Nanobody design against a Gossypium phloem protein 2-like protein

The target is Protein PHLOEM PROTEIN 2-LIKE A9-like from Gossypium, possibly a single domain of it.

Target sequence: MAKPIGSSTSSKNEKECAELVQVSWLEVTGVTPKLHASTYQITFQLSLEKGASGWTGAPVFLMAKVGKKGKYKWKKLEVEKLTRDPTDFPSVRDPFGVEIGNDQPDKRLYFGLYEVWSGRWKQGLKVYKATVKQIKK

Starting nanobody, numbered sequentially rather than by an antibody scheme: QVQLVESGGGLVQAGGSLRLSCAASGISVDEIVMGWYRQAPGKERELVAGILEDSELTYYADSVKGRFTISRDNAKNTVYLQMNSLKPEDTAVYYCAAYKLGSIKLKYWGQGTQVTVSS

Backbone model:
């Protein structure tokens, strides 16, 4: 089972990488502090090492919700299209944004990468960091 | 004592439709990840469609996208697989499965229902 990594190892101006070993179940998650009402973009920086396996056709999703009782919004990640170069997902061309409204009682984002259906052994995905960025309209 | 019971399988001509049902007891279908899987003779079990908790997230295998629709009826505590434009290649035993996020121990399987598509 993969463990979330970037939450405890990141430094502000340097990339730190966490490496996922063999997993049949992927849940790499994070929770923000309370945020202002606004729109936020979520990205994961990822790579797929040489010798990676098990990801072709696996339904991997970036998912996020506002508040612990919120409903997930999602975007599919095609892991097999990743290379060995660390790359942000989603690309700037097709961003994943979540809006926190003024009237929401819990203004924390709960988010993660999930593969919870296939049951296949997977290996070789590297997760470097997750970024939650407030965006200007 | 979570229990999943599939129904709705049967024999159908190519081009026809079937609706499979997965009735759940002991757990609410809006609190779990649900998936439909199928296994044809001599092949490994494969994911066909998935639906996440009380969300709009659905997933379809490429082989069924546009033809199959997964849905949920919370009042009946049941998940459905509407199968349209059936092909002989869709012949398999279909299983529903349920999983709770954050726990690898809570994966449950139904006993399966046979779908046979004749040419």

All structures and effects described here are computed predictions for the binding interface, not measurements.

Round 1 tries L57V/Y99L/K107Q. The nanobody's L57, in CDR2, rests on target F61, M63 and W74. In CDR3, Y99 lies against target W25 and V116, and K107 grazes target W117 and G119. The modelled interaction gets much weaker, and the starting sequence remains the working design. No reliable pose emerges, so the loss cannot be traced to a particular contact.

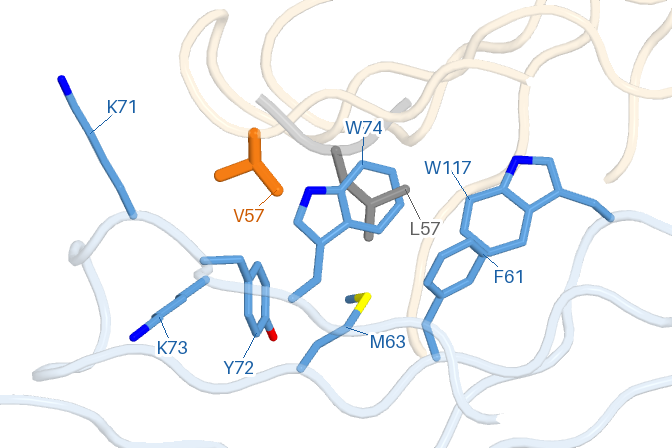
L57V near target F61, M63 and W74, with the old side chain in gray, the new one in orange and target residues in blue. Dashes in these pictures mark polar contacts in a single prediction; the text counts only contacts that most of the models share.

Round 2 makes Y99I alone, replacing the ring that meets target W25 and V116. This is predicted to impair binding and is dropped. Isoleucine keeps both partners, but neighboring contacts rearrange: target W25, for example, trades the nanobody's I104 for K105. The contacts offer no clear explanation for the loss.

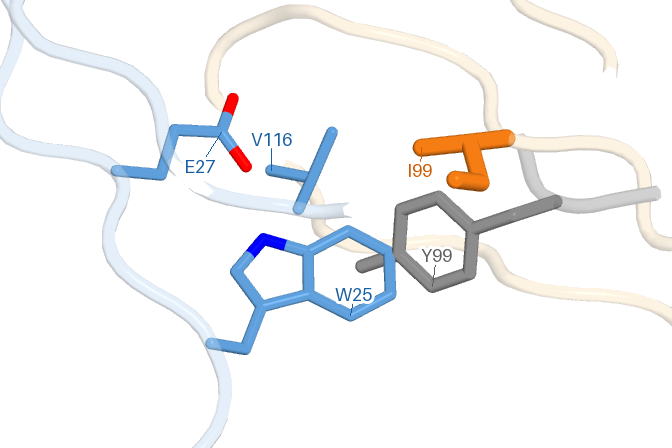
Y99I with target W25, E27 and V116.

Round 3 tests V33S/I51L. V33 in CDR1 sits against target V116 and W117, while I51 in CDR2 only brushes W117. The pair is predicted to be harmful and is set aside. Neither new residue holds a steady contact. Serine probably covers this nonpolar patch less well than valine, though its effect is not separated from that of I51L.

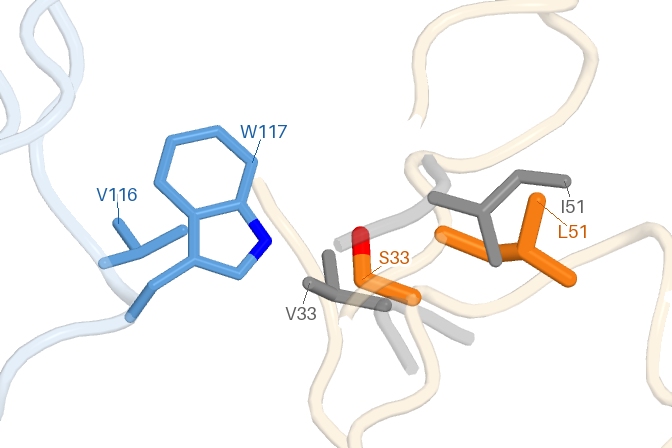
V33S/I51L beside target V116 and W117.

Round 4 combines G35A/G50Y/L52M/S55G. Both original glycines lie at the edge of target W117, L52 contacts target M63 and Y72, and S55 just reaches Y72. The set is predicted to diminish binding sharply and is discarded. The variant has no dependable pose. Adding side chains at the glycines may crowd the space around W117, but any of the changes could be responsible.

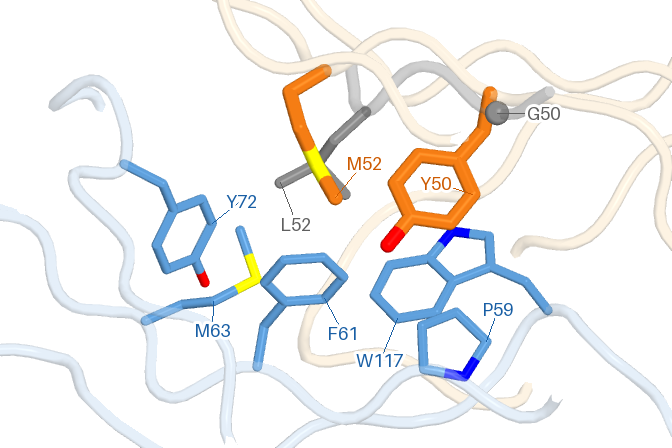
L52M and G50Y among target F61, M63, Y72 and W117.

Round 5 makes L52W, at the CDR2 leucine lying on target M63 and Y72. The modelled interaction gets stronger, and this becomes the working design. Tryptophan retains those partners and extends to target Y114, V116 and W117. Its broad ring likely fills a largely aromatic surface that leucine only partly covers.

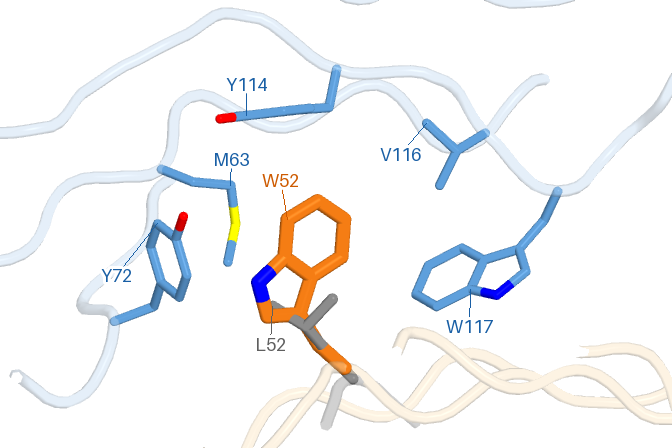
L52W with target M63, Y72, Y114, V116 and W117.

Round 6 tries E53I/S55M in CDR2. Both original residues skim target Y72, and S55 also skims W74. Predicted binding falls steeply, so neither change is kept. I53 finds no steady partner. M55 settles on target M63 and Y72, while the nanobody's L57 loses M63. Methionine may be competing for a surface that is already well covered.

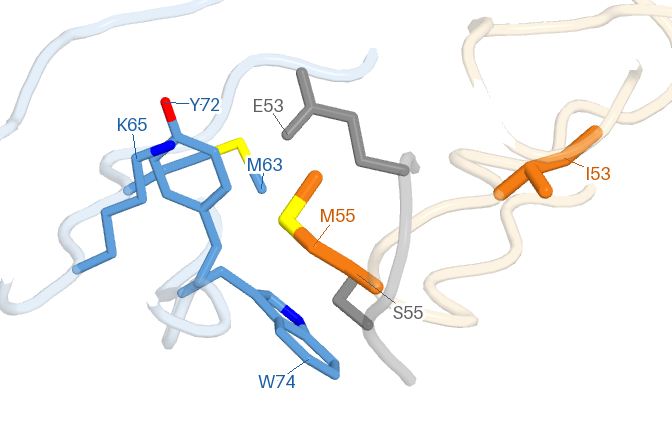
S55M/E53I near target M63, Y72 and W74.

Round 7 tests G50Y/Y59F/I104M. G50 and I104 lightly touch target W117 and W25, respectively. The nanobody's Y59 hydrogen-bonds to the backbone of target G57 and leans on target P59 and W117. The combination is predicted to be very harmful and is rejected. F59 lacks the hydroxyl for that bond and keeps only P59, while M104 has no steady contact. Y50 reaches W117, but the backbone hydrogen bond from the nanobody's M34 to W117 disappears. The added ring may disturb how W117 is seated.

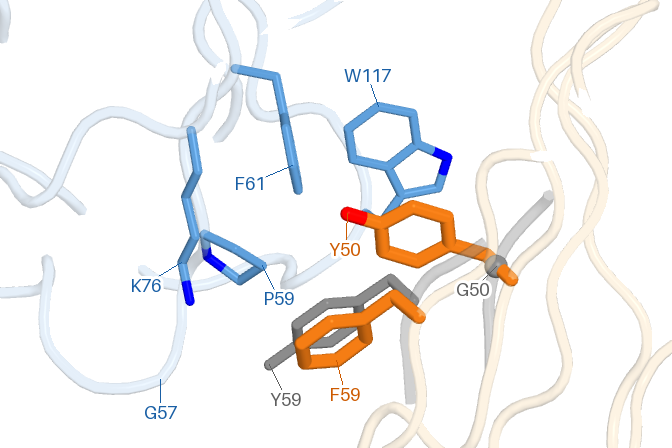
Y59F and G50Y with target G57, P59 and W117.

Round 8 makes L57Y/Y59M/I104N. L57 now contacts target F61, M63, W74 and W117, Y59 bonds to the target G57 backbone, and I104 grazes target W25. The modelled interaction becomes far weaker, leaving the working design unchanged. Y57 keeps only F61 and W74, M59 cannot make the G57 bond, and N104 sits at the margin near target I5 and E27. The nanobody's M34 again loses its bond to W117. These missing hydrogen bonds plausibly contribute.

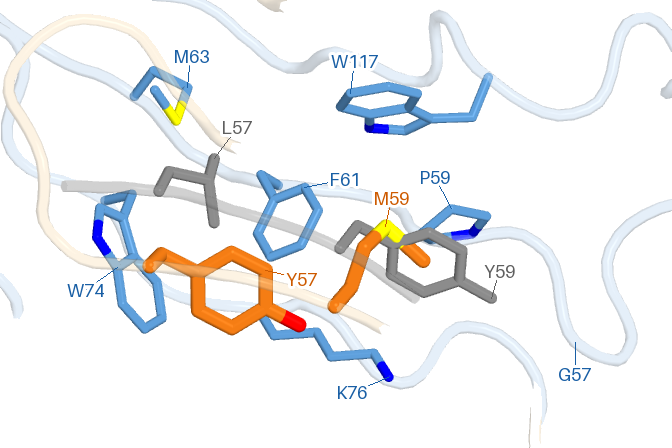
L57Y and Y59M with target G57, P59, F61, M63 and W74.

Round 9 alters CDR2 with W52Y/E53D/E56D/L57V. W52 spans the target surface from M63 and Y72 to W117, E53 brushes target Y72, E56 rests on target W74, and L57 covers the patch around target F61. This is predicted to impair binding severely and is not kept. No trustworthy pose is found. Every replacement is smaller, so lost coverage is a possible cause.

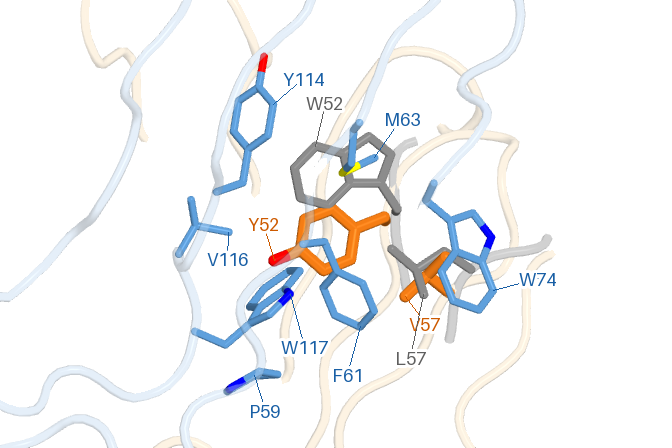
W52Y and L57V near target F61, M63, W74 and W117.

Round 10 tries K105R/K107R in CDR3, where K105 has no steady partner and K107 only just meets target W25. The pair is predicted to boost binding and joins the working design. R107 lies against W25 and hydrogen-bonds to the backbone of target V116, while R105 still lacks a steady contact. Arginine's flat, hydrogen-donating tip suits an aromatic ring next to a backbone carbonyl, making position 107 the likelier contributor, although it is not tested alone.

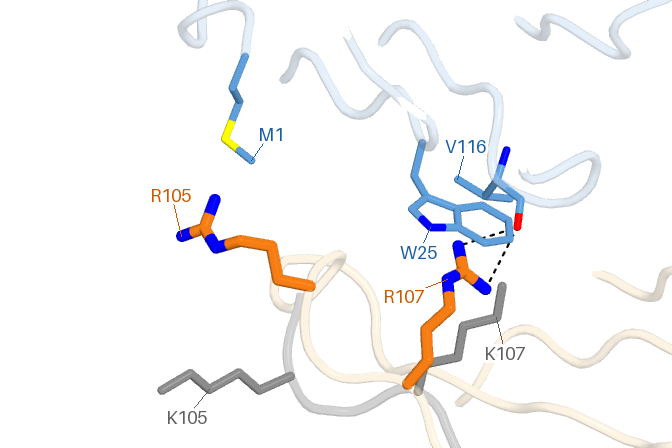
K107R/K105R with target W25 and V116.

Round 11 makes L101I, at a CDR3 residue resting on target Y114. The change is predicted to be harmless but brings no clear gain, so leucine stays. Isoleucine keeps Y114 and adds target Y72. This site appears to accept either nonpolar shape.

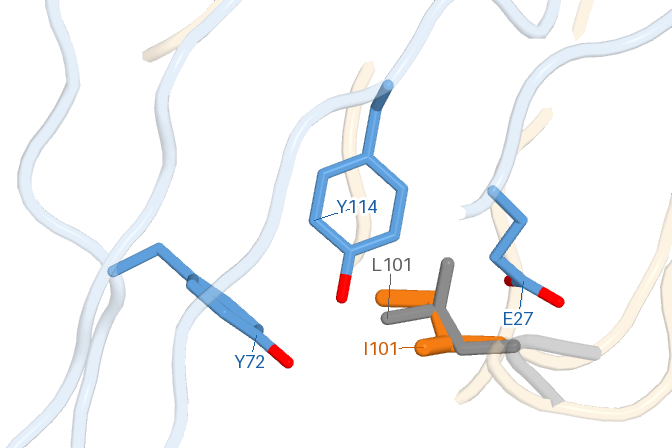
L101I beside target Y72 and Y114.

Round 12 tests G50K, at the CDR2 glycine bordering target W117. The modelled interaction weakens dramatically, and glycine is retained. The variant yields no reliable pose. A long, charged side chain probably has no room beside W117, which fits the poor results of both sets containing G50Y.

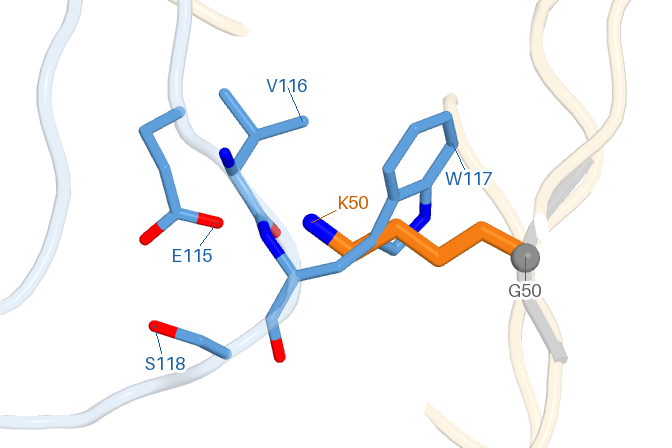
G50K laid onto the earlier design's pose, near target V116 and W117.

Round 13 pairs W52F/L57V. W52 contacts target M63, Y72, Y114, V116 and W117, and L57 contacts target F61, M63, W74 and W117. The pair is predicted to diminish binding greatly and is dropped. F52 gains F61 but loses both tyrosines, while V57 lets go of M63 and W117. The smaller side chains seem unable to span this surface.

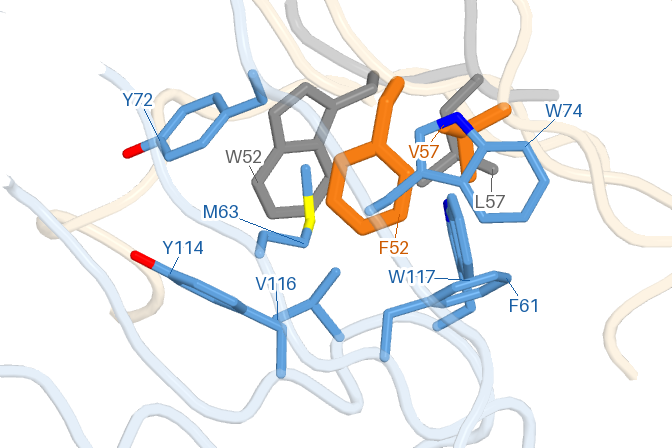
W52F/L57V with target F61, M63, Y72, W74 and Y114.

Round 14 combines D30N/D54N/Y99I. D30 in CDR1 has no steady contact, D54 in CDR2 hydrogen-bonds to the backbone of target Y72, and Y99 touches target V116. The set is predicted to improve binding and is carried forward. The pose shifts, and N30 remains without a partner. N54 bonds to the backbones of target K69 and G70, lies against K71 and pairs backbone to backbone with Y72. Unlike aspartate, asparagine can donate side-chain hydrogen bonds, which likely suits this loop. I99 contacts target W25, V116 and W117. Since Y99I is predicted to be harmful alone in round 2, either its effect depends on context or the other changes outweigh it.

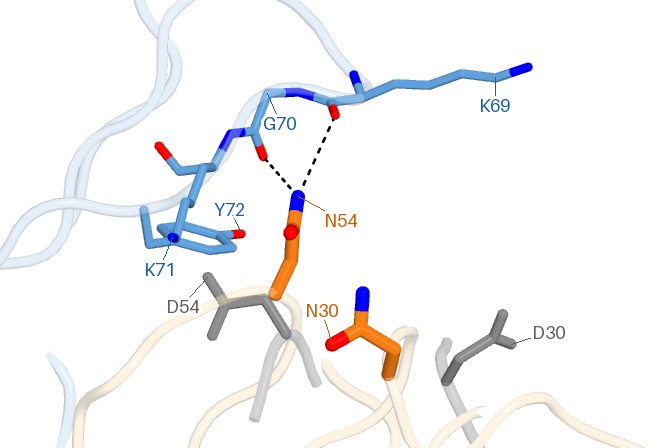
D54N and D30N, with target K69, G70, K71 and Y72.

Round 15 makes E53G/E56D/K100R/L106E. E53 lies on target Y72, E56 forms a salt bridge with target K71, and K100 and L106 skim target W25. The group is predicted to be helpful and enters the working design. D56 gives up the salt bridge for a hydrogen bond to target W74. G53 only grazes Y72, on which the nanobody's S55 now rests, and R100 and E106 stay peripheral. CDR2 may be fitting more closely, but no single change can be credited.

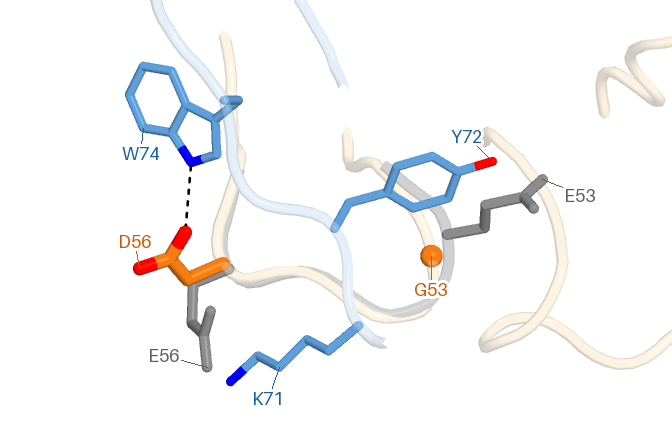
E56D and E53G with target K71, Y72 and W74.

Round 16 tries G50A/I99A/G102P. G50 borders target W117, I99 contacts target W25, V116 and W117, and the G102 backbone hydrogen-bonds to target E27. The modelled interaction gets much weaker, and the set is discarded. In a shifted pose, neither alanine has a steady contact. P102 meets target Y114 but has no backbone NH to offer E27. The nanobody's M34 also loses its W117 bond, and W52 leaves target Y72 and Y114, so the disruption appears widespread.

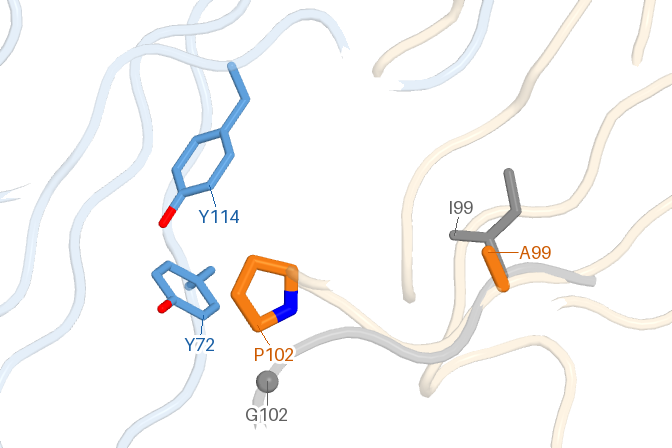
I99A and G102P near target Y72 and Y114, with the old binder laid onto the new pose.

Round 17 tests I51V/L57F. I51 brushes target W117, and L57 sits on target F61, M63 and W74. The pair is predicted to impair binding heavily and is rejected. V51 stays marginal, and F57 keeps leucine's partners and adds W117. However, the nanobody's M34 loses its bond to W117 and Y59 loses contact with it. The larger ring may disturb an existing fit.

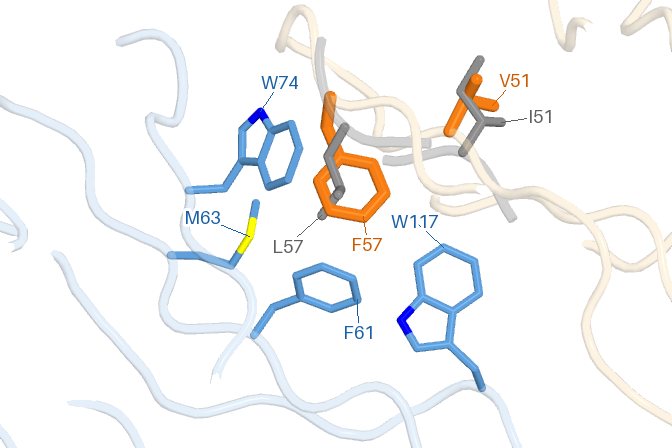
L57F/I51V with target F61, M63, W74 and W117.

The best design is that of round 15, carrying D30N/L52W/E53G/D54N/E56D/Y99I/K100R/K105R/L106E/K107R. Its predicted binding is far stronger than that of the starting nanobody, and its interface is modelled with confidence. In this model, the nanobody's R105 also lies against target W25 and forms a salt bridge with target E27.

Final sequence: QVQLVESGGGLVQAGGSLRLSCAASGISVNEIVMGWYRQAPGKERELVAGIWGNSDLTYYADSVKGRFTISRDNAKNTVYLQMNSLKPEDTAVYYCAAIRLGSIRERYWGQGTQVTVSS

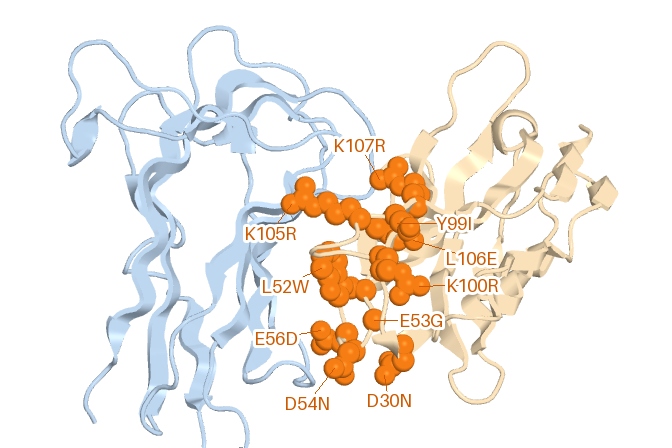
The whole final complex, with the target in pale blue, the binder in pale orange and side chains that differ from the start as orange spheres.

The predictions favor a binder that encloses target W117 without crowding it. The nanobody's V33, Y37 and L47 supply nonpolar contact there, M34 and Y37 supply hydrogen bonds, and glycine at 50 leaves room. Across target M63, Y72 and Y114, the best-supported gain is a large aromatic, tryptophan, at binder position 52. Next to it, the models favor leucine at 57 for target F61 and W74, and tyrosine at 59, whose hydroxyl can reach the target G57 backbone.

Around target W25 and V116, the favored design has nonpolar side chains at binder positions 99 and 101. Its polar partners are N54 for the target's K69 to Y72 loop, D56 for target W74, G102 and R105 for target E27, and R107 for the target V116 backbone, although these are tested only in combinations. The predictions argue against adding a side chain at 50, shrinking 52, resizing 57, removing the hydroxyl at 59 or putting proline at 102, with only G50K shown in isolation. New contacts appear to be a poor trade when they cost the nanobody's M34 its hydrogen bond to target W117.